Target, tRNA (guanine-N(7)-)-methyltransferase from Clostridiaceae (possibly a single domain): MRLRRKAWARPELLESNLFIKNPREFKGRFHELFGNKNDICLELGCGKGKFIENIAKENMDKNFVAVDLKDEVLVYVKRKCEELNLNNVRILSFDINYIDEVFEENEVLDIYLNFSTPWPKARHNKRRLTYPRFLQKYIKIMKDDSKIILKTDHEEFFLASIEYLEENDFEIIYKTFDLHSENIKNIMTEYEEKFINKGMKIMHLVSKYKGRGK

Starting binder, a nanobody: QVQLVESGGGLVQAGDSLRLACAASGIDRDINAMGWFRQAPGKEREYIARIMIYTGSTYYADSVKGRYTISRDNAKNTAYLQMNSLKPEDTANYYCAAGESARRPTDPNRWNYWGQGTQVTVSS

Structure prediction before any mutation:
């Protein structure tokens, strides 16, 4: 117990129709939760939800699940989505180690990994959300030809993640070592907004799952 | 310009060991693998092993599993192939390769850069 939890956060989440209370009960049934059969995308480690807010607004024909372990940051997601009437967002307080227990095979389209912890020390690399063990969990729930889409400011993590992905049935279809120098559309995160003017270089990739047996 | 220079080849007896080195220059962030192939006279180029530059992951052809070890010294940009329990059928020209993708490493067309080769001859 780290006594730093905000005791008010879980009760506020539980009062919201956007919060997923019993996630394992919805396995294979998320279309019932959303009330439609639109494709479902995940952000793993969503933080305060700046990315999820923006991508959901721009893609009302898709559903989004914002995943984080910290209830106190998820309250920001809840409040903003309610203020904006974003009914294509749901909020999941869940340990990503068990994400394959929440979703059925072929239930998830795309997965977003924005500024996940790089774990640069070799003895900690297994904690990376791009490490093969995690990729195998994502593969269990992803549709064929679905994408893992990543942003990071950590070069060694980026380069290692390319290798993890390519060795585990993903093809890199786009990459850049300086996203903000590219003339492409980018949906900002809180982290990017805070540091964009400090000369930070954001590395970005889009990888495509080649499908089972392909 | 990526350049690969092999060394360490030679004539040895069956049962001997030999260590090949591949010194790389001009490796950039797009190159993520180094590997070894061999070609005996009249035969197609055969995949031996590769090592991933940033993770160190290795993958071996079945024909050399347990006898060969691939490794890399990141500070020297050099890949090594330790070959143990050599047999006359291991006689070949050994080529170092570097590539931008880990996919289908046994396909020579997936490798972007090649060395000139170093001859290994194993007599009985």
């Amino acid at each position: 117990m780290r006594l730093r939890r905000k005791a008010w956060a879980r009760p506020e989440l539980l009062e919201s129709n956007l919060f997923i209370k019993n996630p394992r009960e919805f396995k294979g049934r998320f279309h019932e939760l959303f009330g439609n059969k639109n494709d479902i995308c995940l952000e793993l480690g969503c933080g305060k939800g700046k990315f999820i807010e923006n991508i959901a607004k721009e893609n009302m024909d898709k559903n989004f699940v914002a995943v984080d372990l910290k209830d106190e940051v998820l309250v920001y997601v809840k409040r903003k989505c309610e203020e904006l009437n974003l009914n294509n967002v749901r909020i999941l307080s869940f340990d990503i180690n068990y994400i394959d227990e929440v979703f059925e095979e072929n239930e998830v389209l795309d997965i977003y990994l924005n500024f996940s912890t790089p774990w640069p020390k070799a003895r900690h690399n297994k904690r990376r959300l791009t490490y093969p063990r995690f990729l195998q969990k994502y593969i269990k729930i992803m549709k064929d030809d679905s994408k893992i889409i990543l942003k990071t400011d950590h070069e060694e993590f980026f380069l290692a993640s390319i290798e993890y992905l390519e060795e585990n049935d993903f093809e890199i279809i786009y990459k850049t070592f300086d996203l903000h120098s590219e003339n492409i559309k980018n949906i900002m995160t809180e982290y990017e907004e805070k540091f964009i003017n400090k000369g930070m270089k954001i590395m970005h990739l889009v990888s495509k799952y080649k499908g089972r047996g392909k | 310009q990526v350049q690969l220079v092999e060394s360490g080849g030679g004539l040895v007896q069956a049962g001997d060991s030999l260590r090949l080195a591949c010194a790389a220059s001009g490796i950039d962030r797009d190159i993520n693998a180094m590997g070894w192939f061999r070609q005996a006279p009249g035969k197609e180029r055969e995949y031996i092993a590769r090592i991933m530059i940033y993770t160190g992951s290795t993958y071996y052809a079945d024909s050399v599993k347990g006898r060969y070890t691939i490794s890399r010294d990141n500070a020297k940009n050099t890949a090594y192939l330790q070959m143990n329990s050599l047999k006359p059928e291991d006689t070949a020209n050994y080529y170092c390769a570097a590539g931008e993708s880990a996919r289908r490493p046994t396909d020579p067309n997936r490798w972007n850069y090649w060395g000139q080769g170093t001859q290994v001859t194993v007599s009985s």

The site is an acidic helical stretch of the target, where E155, E163, E166 and E167 lie among L159, A160, I162 and Y164. Nearby are strand residues F170, E171 and K175 and loop residues F177 and K210. Numbering is sequential along each chain and follows no antibody scheme. All structures and outcomes are computed from predicted interfaces rather than measured. Each trial mutates the baseline, meaning the best nanobody so far.

In trial 1, R29Y in CDR1 ranks far lower than the starting design. The binder's R29 forms a salt bridge with target E155 and lies against L159 and F177, whereas the tyrosine variant cannot be placed reliably. Tyrosine offers nonpolar surface but no positive charge, so losing the ion pair is a plausible cause.

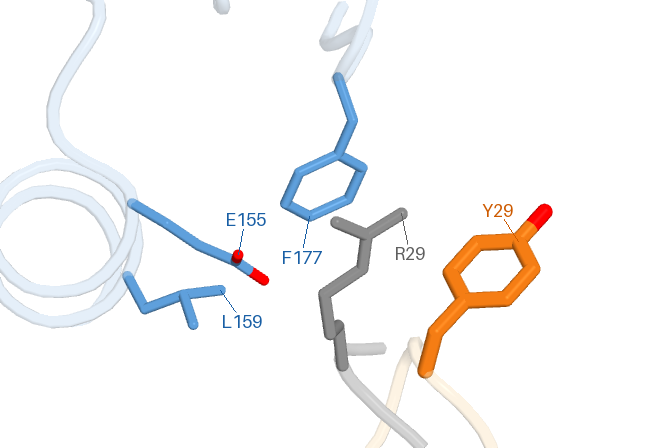
R29Y overlaid on the baseline pose, with the old side chain gray, the new one orange and target E155, L159 and F177 blue. Only one of the repeated predictions is pictured each time, with dashes for its possible hydrogen bonds; the discussion ignores those that don't recur across predictions.

Trial 2, Y54L in CDR2, leaves predicted affinity about the same, and the baseline stands. Like tyrosine, leucine contacts target L159 and E163 and makes a backbone hydrogen bond to E163. Binder R103 also gains contact with target E166. An aliphatic side chain apparently serves as well as the ring.

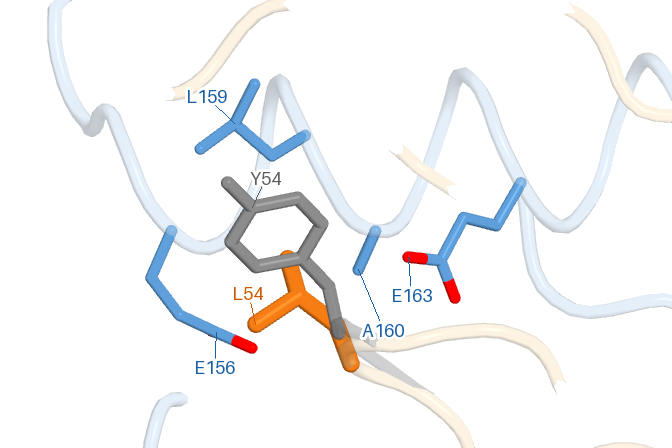
Y54L with target E156, L159, A160 and E163.

With R29M/T55N/R103V, trial 3 is expected to be a much weaker binder. In the baseline, R29 pairs with target E155, T55 in CDR2 sits against A160, E163 and Y164 while hydrogen bonding to E163, and R103 in CDR3 rests on E171. The variant has no dependable pose. Removing two positive charges beside an acidic site may matter, but the mutations cannot be separated.

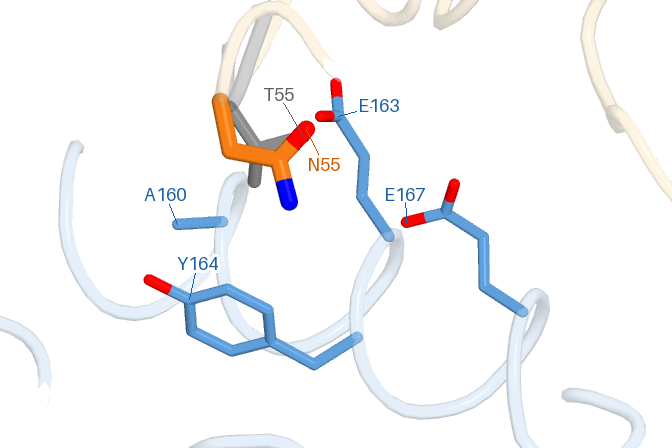
T55N overlaid on the baseline pose, with target A160, E163, Y164 and E167.

Trial 4 introduces S57D in CDR2, which is predicted to destabilize the complex greatly. The serine hydrogen bonds to target E167, and with aspartate the model finds no convincing arrangement. A carboxylate in place of the hydroxyl would probably repel that glutamate.

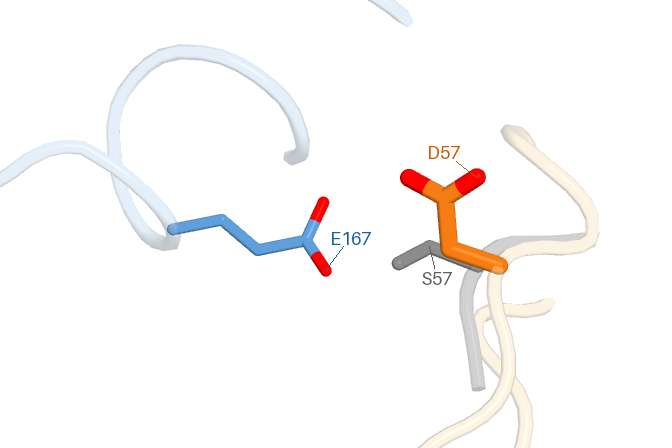
S57D overlaid on the baseline pose, with target E167.

Y54F/R103A, in trial 5, is far less likely to bind, by the model. It removes the hydroxyl of Y54, whose ring meets target L159 and E163, and most of the side chain that reaches E171. The resulting pose is uncertain. Since position 54 tolerates leucine, R103A is the likelier cause, though it is not tested alone.

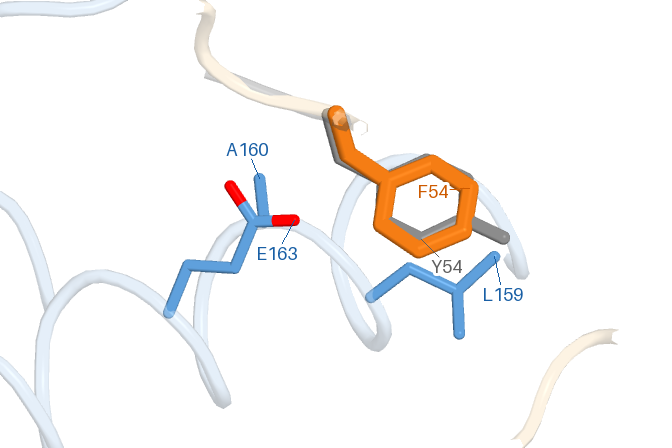
Y54F with target L159, A160 and E163.

In trial 6, D30R in CDR1 ranks about level with the baseline and is not kept. The aspartate forms a salt bridge with target K175, while arginine only grazes K175 and F177. That bridge therefore seems dispensable, or its loss is offset by a charge better suited to the wider site.

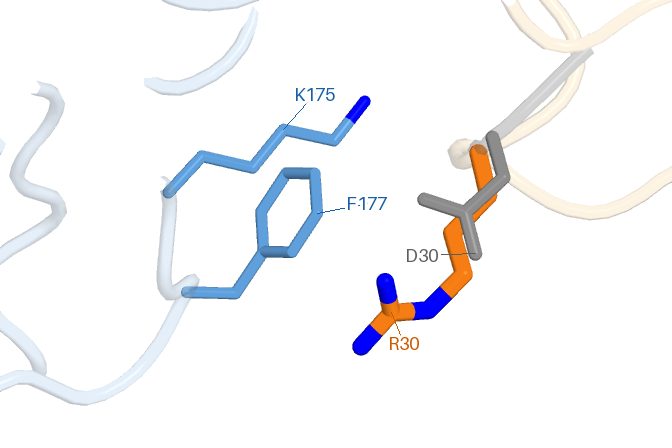
D30R with target K175 and F177.

Predicted affinity is lower for R103K, the mutation in trial 7. Arginine lies against target E171, and the lysine variant has no trustworthy placement. Both are positive, which suggests that the longer reach or flat guanidinium group of arginine matters beyond its charge.

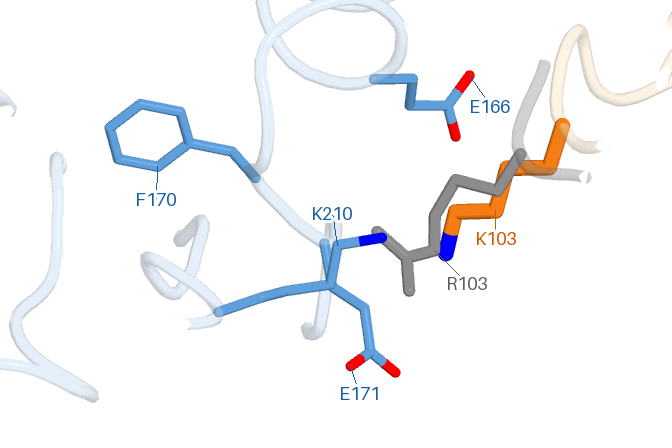
R103K with target E166, F170, E171 and K210.

Trial 8 combines R29M/R50E/R103L and ranks far lower. It replaces the arginines that form salt bridges with target E155 (R29) and E167 (R50, in CDR2), along with the one touching E171, and no reliable complex emerges. Glutamate at position 50 could turn attraction into repulsion, although its share of the loss is unknown.

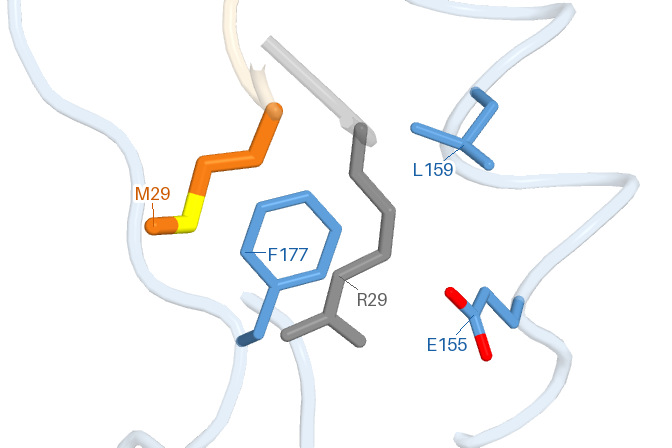
R29M overlaid on the baseline pose, with target E155, L159 and F177.

Trial 9, D30N, is expected to be a stronger binder and becomes the baseline. The salt bridge to target K175 gives way to a hydrogen bond, and binder R103 gains contact with target E166. Asparagine may help by shedding negative charge near an acidic surface while keeping a polar link to the lysine, which arginine at this position does not make.

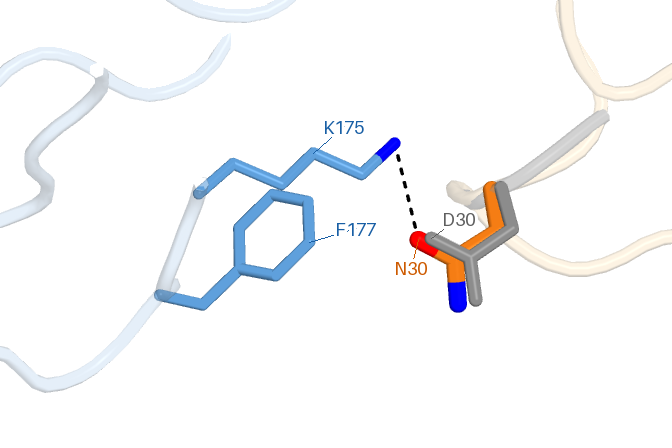
D30N with target K175 and F177.

In trial 10, Y54E/S101Y makes binding far less likely, by the model. Baseline Y54 touches target L159 and E163, and S101 in CDR3 hydrogen bonds to E166. The variant cannot be positioned with confidence. A new carboxylate near E163 and a bulky ring in place of a small hydrogen bond donor are both possible causes.

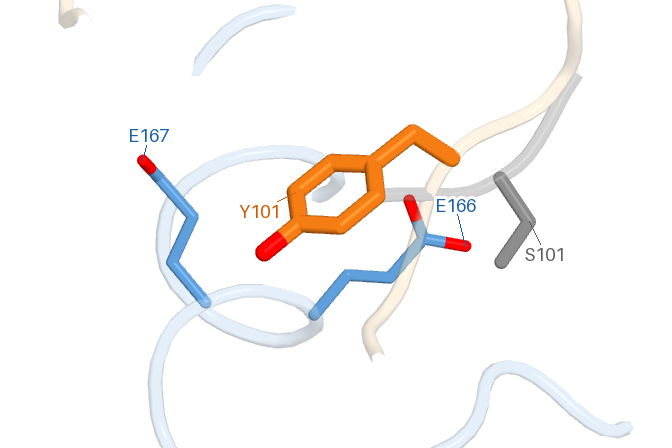
S101Y overlaid on the baseline pose, with target E166 and E167.

Trial 11 introduces N32F/M52R/T55I, which is predicted to stabilize the complex, and all three mutations are carried forward. In CDR1, N32 touches target E163 and hydrogen bonds to E166, whereas F32 covers L159, I162 and E163. In CDR2, R52 keeps the methionine's contact with E163 and adds salt bridges to E166 and E167. I55 retains the threonine's packing and backbone hydrogen bond but lacks its side-chain bond to E163. Binder A102 also loses its backbone bond to E166. Added nonpolar burial and charge pairing plausibly outweigh the lost hydrogen bonds, but no single mutation can be credited.

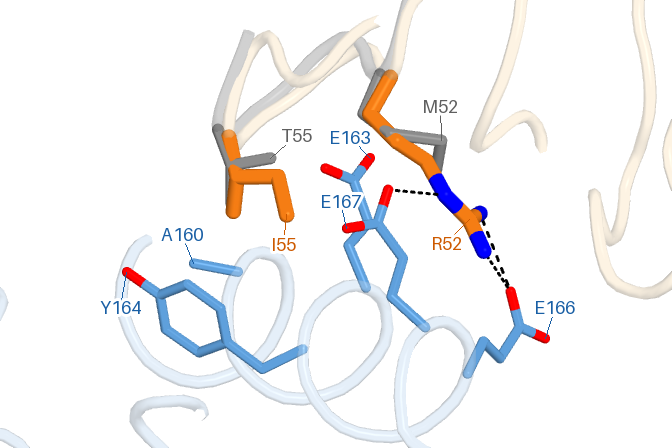
T55I and M52R with target A160, E163, Y164, E166 and E167.

With R29F in trial 12, predicted affinity is much lower. Phenylalanine keeps contact with target E155 and F177 and adds L159, but cannot form the salt bridge to E155. Binder R50 and R52 also lose their bridges to target E167. Together with R29Y, this suggests that aromatic packing cannot replace the arginine, which may help align the rest of the interface.

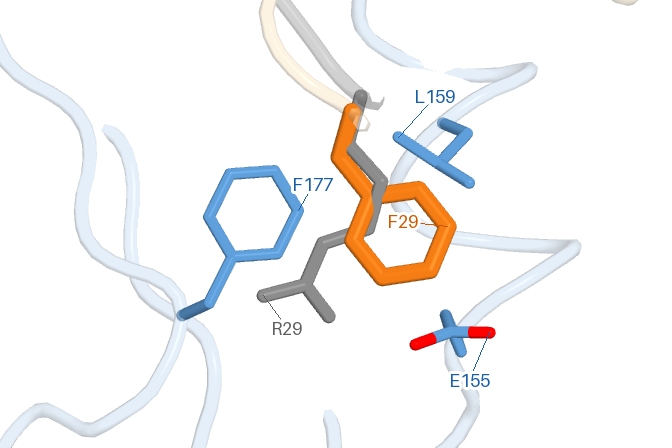
R29F with target E155, L159 and F177.

F32W/I55E/R103L, in trial 13, ranks far below the baseline. It enlarges the ring over target L159, I162 and E163, puts an acid where isoleucine meets A160, E163 and Y164, and removes the arginine beside E166 and E171. Any of these could contribute, and the pose is too uncertain to distinguish them.

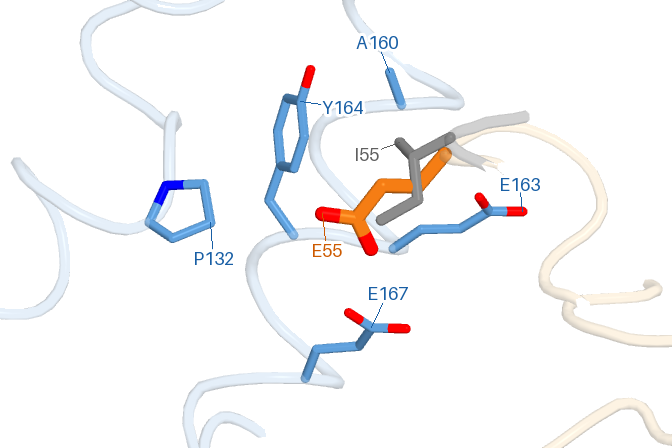
I55E overlaid on the baseline pose, with target P132, A160, E163, Y164 and E167.

Trial 14, N30I/I55L, is expected to be a far weaker binder. N30 only brushes target K175 in this baseline, while I30 settles against L159 and F177. L55 keeps the backbone bond to E163, but its packing shifts from A160, E163 and Y164 to Y164 and E167, and binder Y54 now touches A160. Binder R29 loses its bridge to E155 and its contact with F177, and R50 loses its bridge to E167. The new nonpolar contacts seem to come at the expense of more valuable ion pairs.

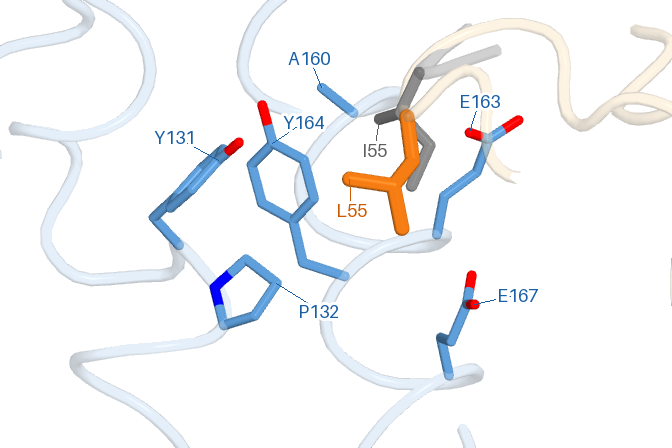
I55L with target Y131, P132, A160, E163, Y164 and E167.

In trial 15, E100R/A102N in CDR3 ranks higher and is adopted as the baseline. A102 has only marginal contact with target E166, whereas N102 makes a backbone hydrogen bond to it. Position 100 has no persistent target contact before or after, so any contribution may come from longer-range attraction to the acidic site or from loop shape. Neither mutation is isolated.

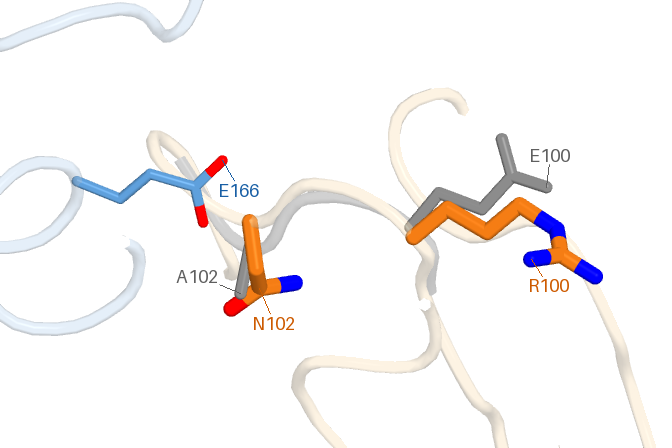
A102N and E100R with target E166.

Trial 16 applies I53N/Y54V/I55H, which is predicted to destabilize the complex severely. All three baseline residues hydrogen bond to target E163 through their backbone, and Y54 and I55 together cover L159, A160, E163 and Y164. The variant has no well-defined placement. Changing three consecutive side chains may disturb both this packing and the CDR2 shape that presents the backbone.

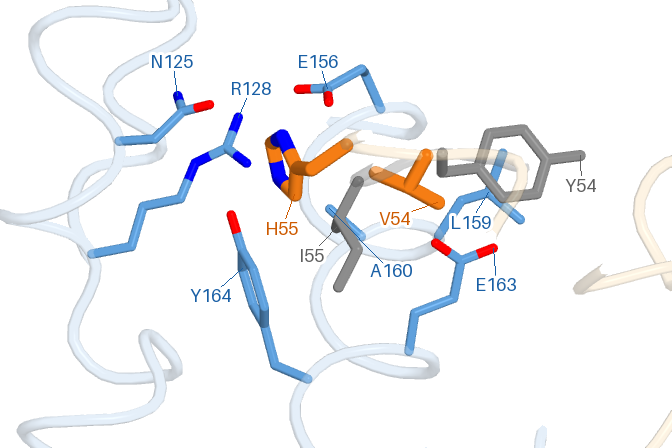
I55H and Y54V overlaid on the baseline pose, with target residues including L159, A160, E163 and Y164.

For F32E/I53F in trial 17, predicted affinity is far lower. E32 gains a salt bridge to target K175, but gives up the ring's packing on L159, I162 and E163 and sits near the like charge of E166. F53 keeps the backbone bond to E163. Binder R29 and Y54 gain contacts, while I55, N102 and R103 lose their links to target A160, E166 and E171, respectively. Lost burial and repulsion at position 32 offer an explanation, though I53F may contribute.

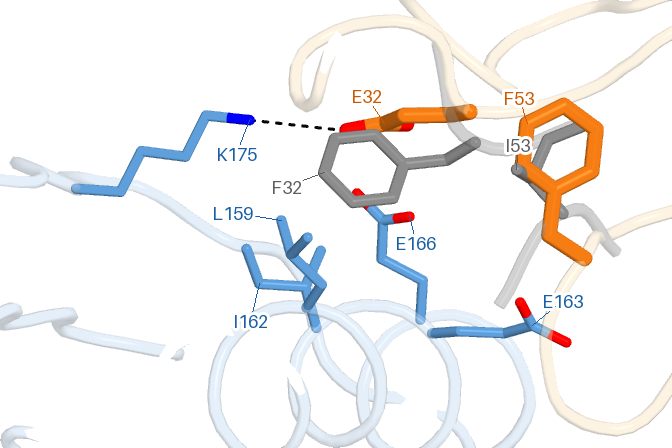
F32E and I53F with target L159, I162, E163, E166 and K175.

Trial 18, the reversion I55T, ranks about the same, so I55 stays. Threonine meets the same target residues, A160, E163 and Y164, keeps the backbone bond and restores a side-chain hydrogen bond to E163. Their shared beta-branched shape may matter more than polarity, and the gain in trial 11 probably owes more to N32F, M52R or both.

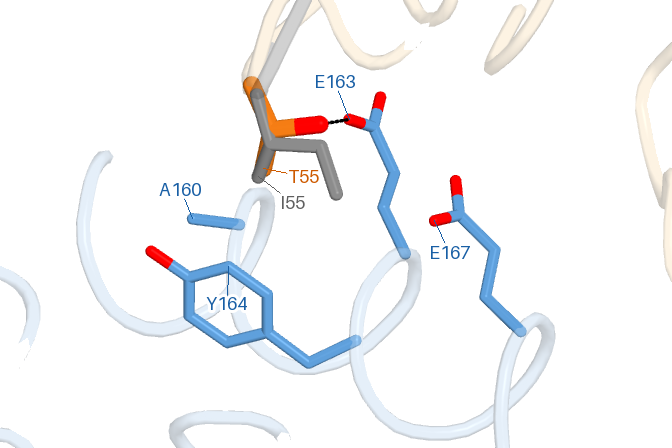
I55T with target A160, E163, Y164 and E167.

The best design, from trial 15, carries D30N/N32F/M52R/T55I/E100R/A102N. It ranks far higher than the start, and its interface is predicted with confidence.

Final sequence: QVQLVESGGGLVQAGDSLRLACAASGIDRNIFAMGWFRQAPGKEREYIARIRIYIGSTYYADSVKGRYTISRDNAKNTAYLQMNSLKPEDTANYYCAAGRSNRRPTDPNRWNYWGQGTQVTVSS

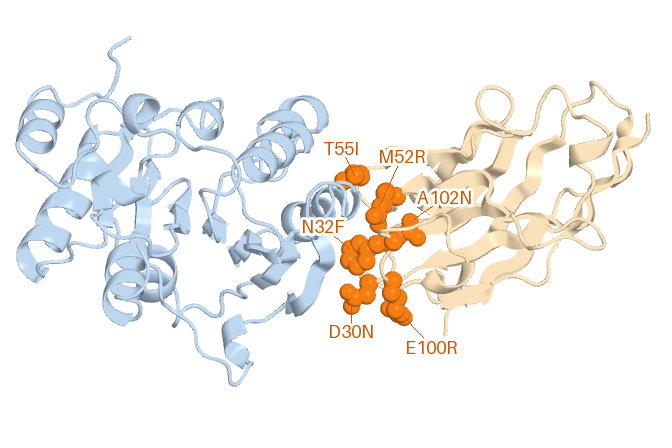
The final complex, with the target pale blue, the binder pale orange and side chains that differ from the start as orange spheres.

The predictions favor a binder that meets this target's glutamates with arginines and covers the nonpolar surface between them. Binder R29 pairs with target E155, R50 with E167, and R52 with E166 and E167, while R103 lies against E171 and K210. For packing, the favored residues are phenylalanine at binder position 32 over target L159 and I162, tyrosine or leucine at 54 beside L159, and isoleucine or threonine at 55 against A160 and Y164. Hydrogen bonds link the backbone of binder residues 53 to 55 with target E163, S57 with E167, and the backbone of N102 with E166. Neutral asparagine is preferred at position 30, where it ends up beside target F177.

The predictions disfavor aromatic replacements for R29, even the conservative lysine for R103, and extra packing that costs the salt bridges to E155 and E167. They also argue against new acidic side chains facing the helix, directly at binder position 57 and, less certainly, at 32, 50, 54 and 55, where acids appear only alongside other mutations.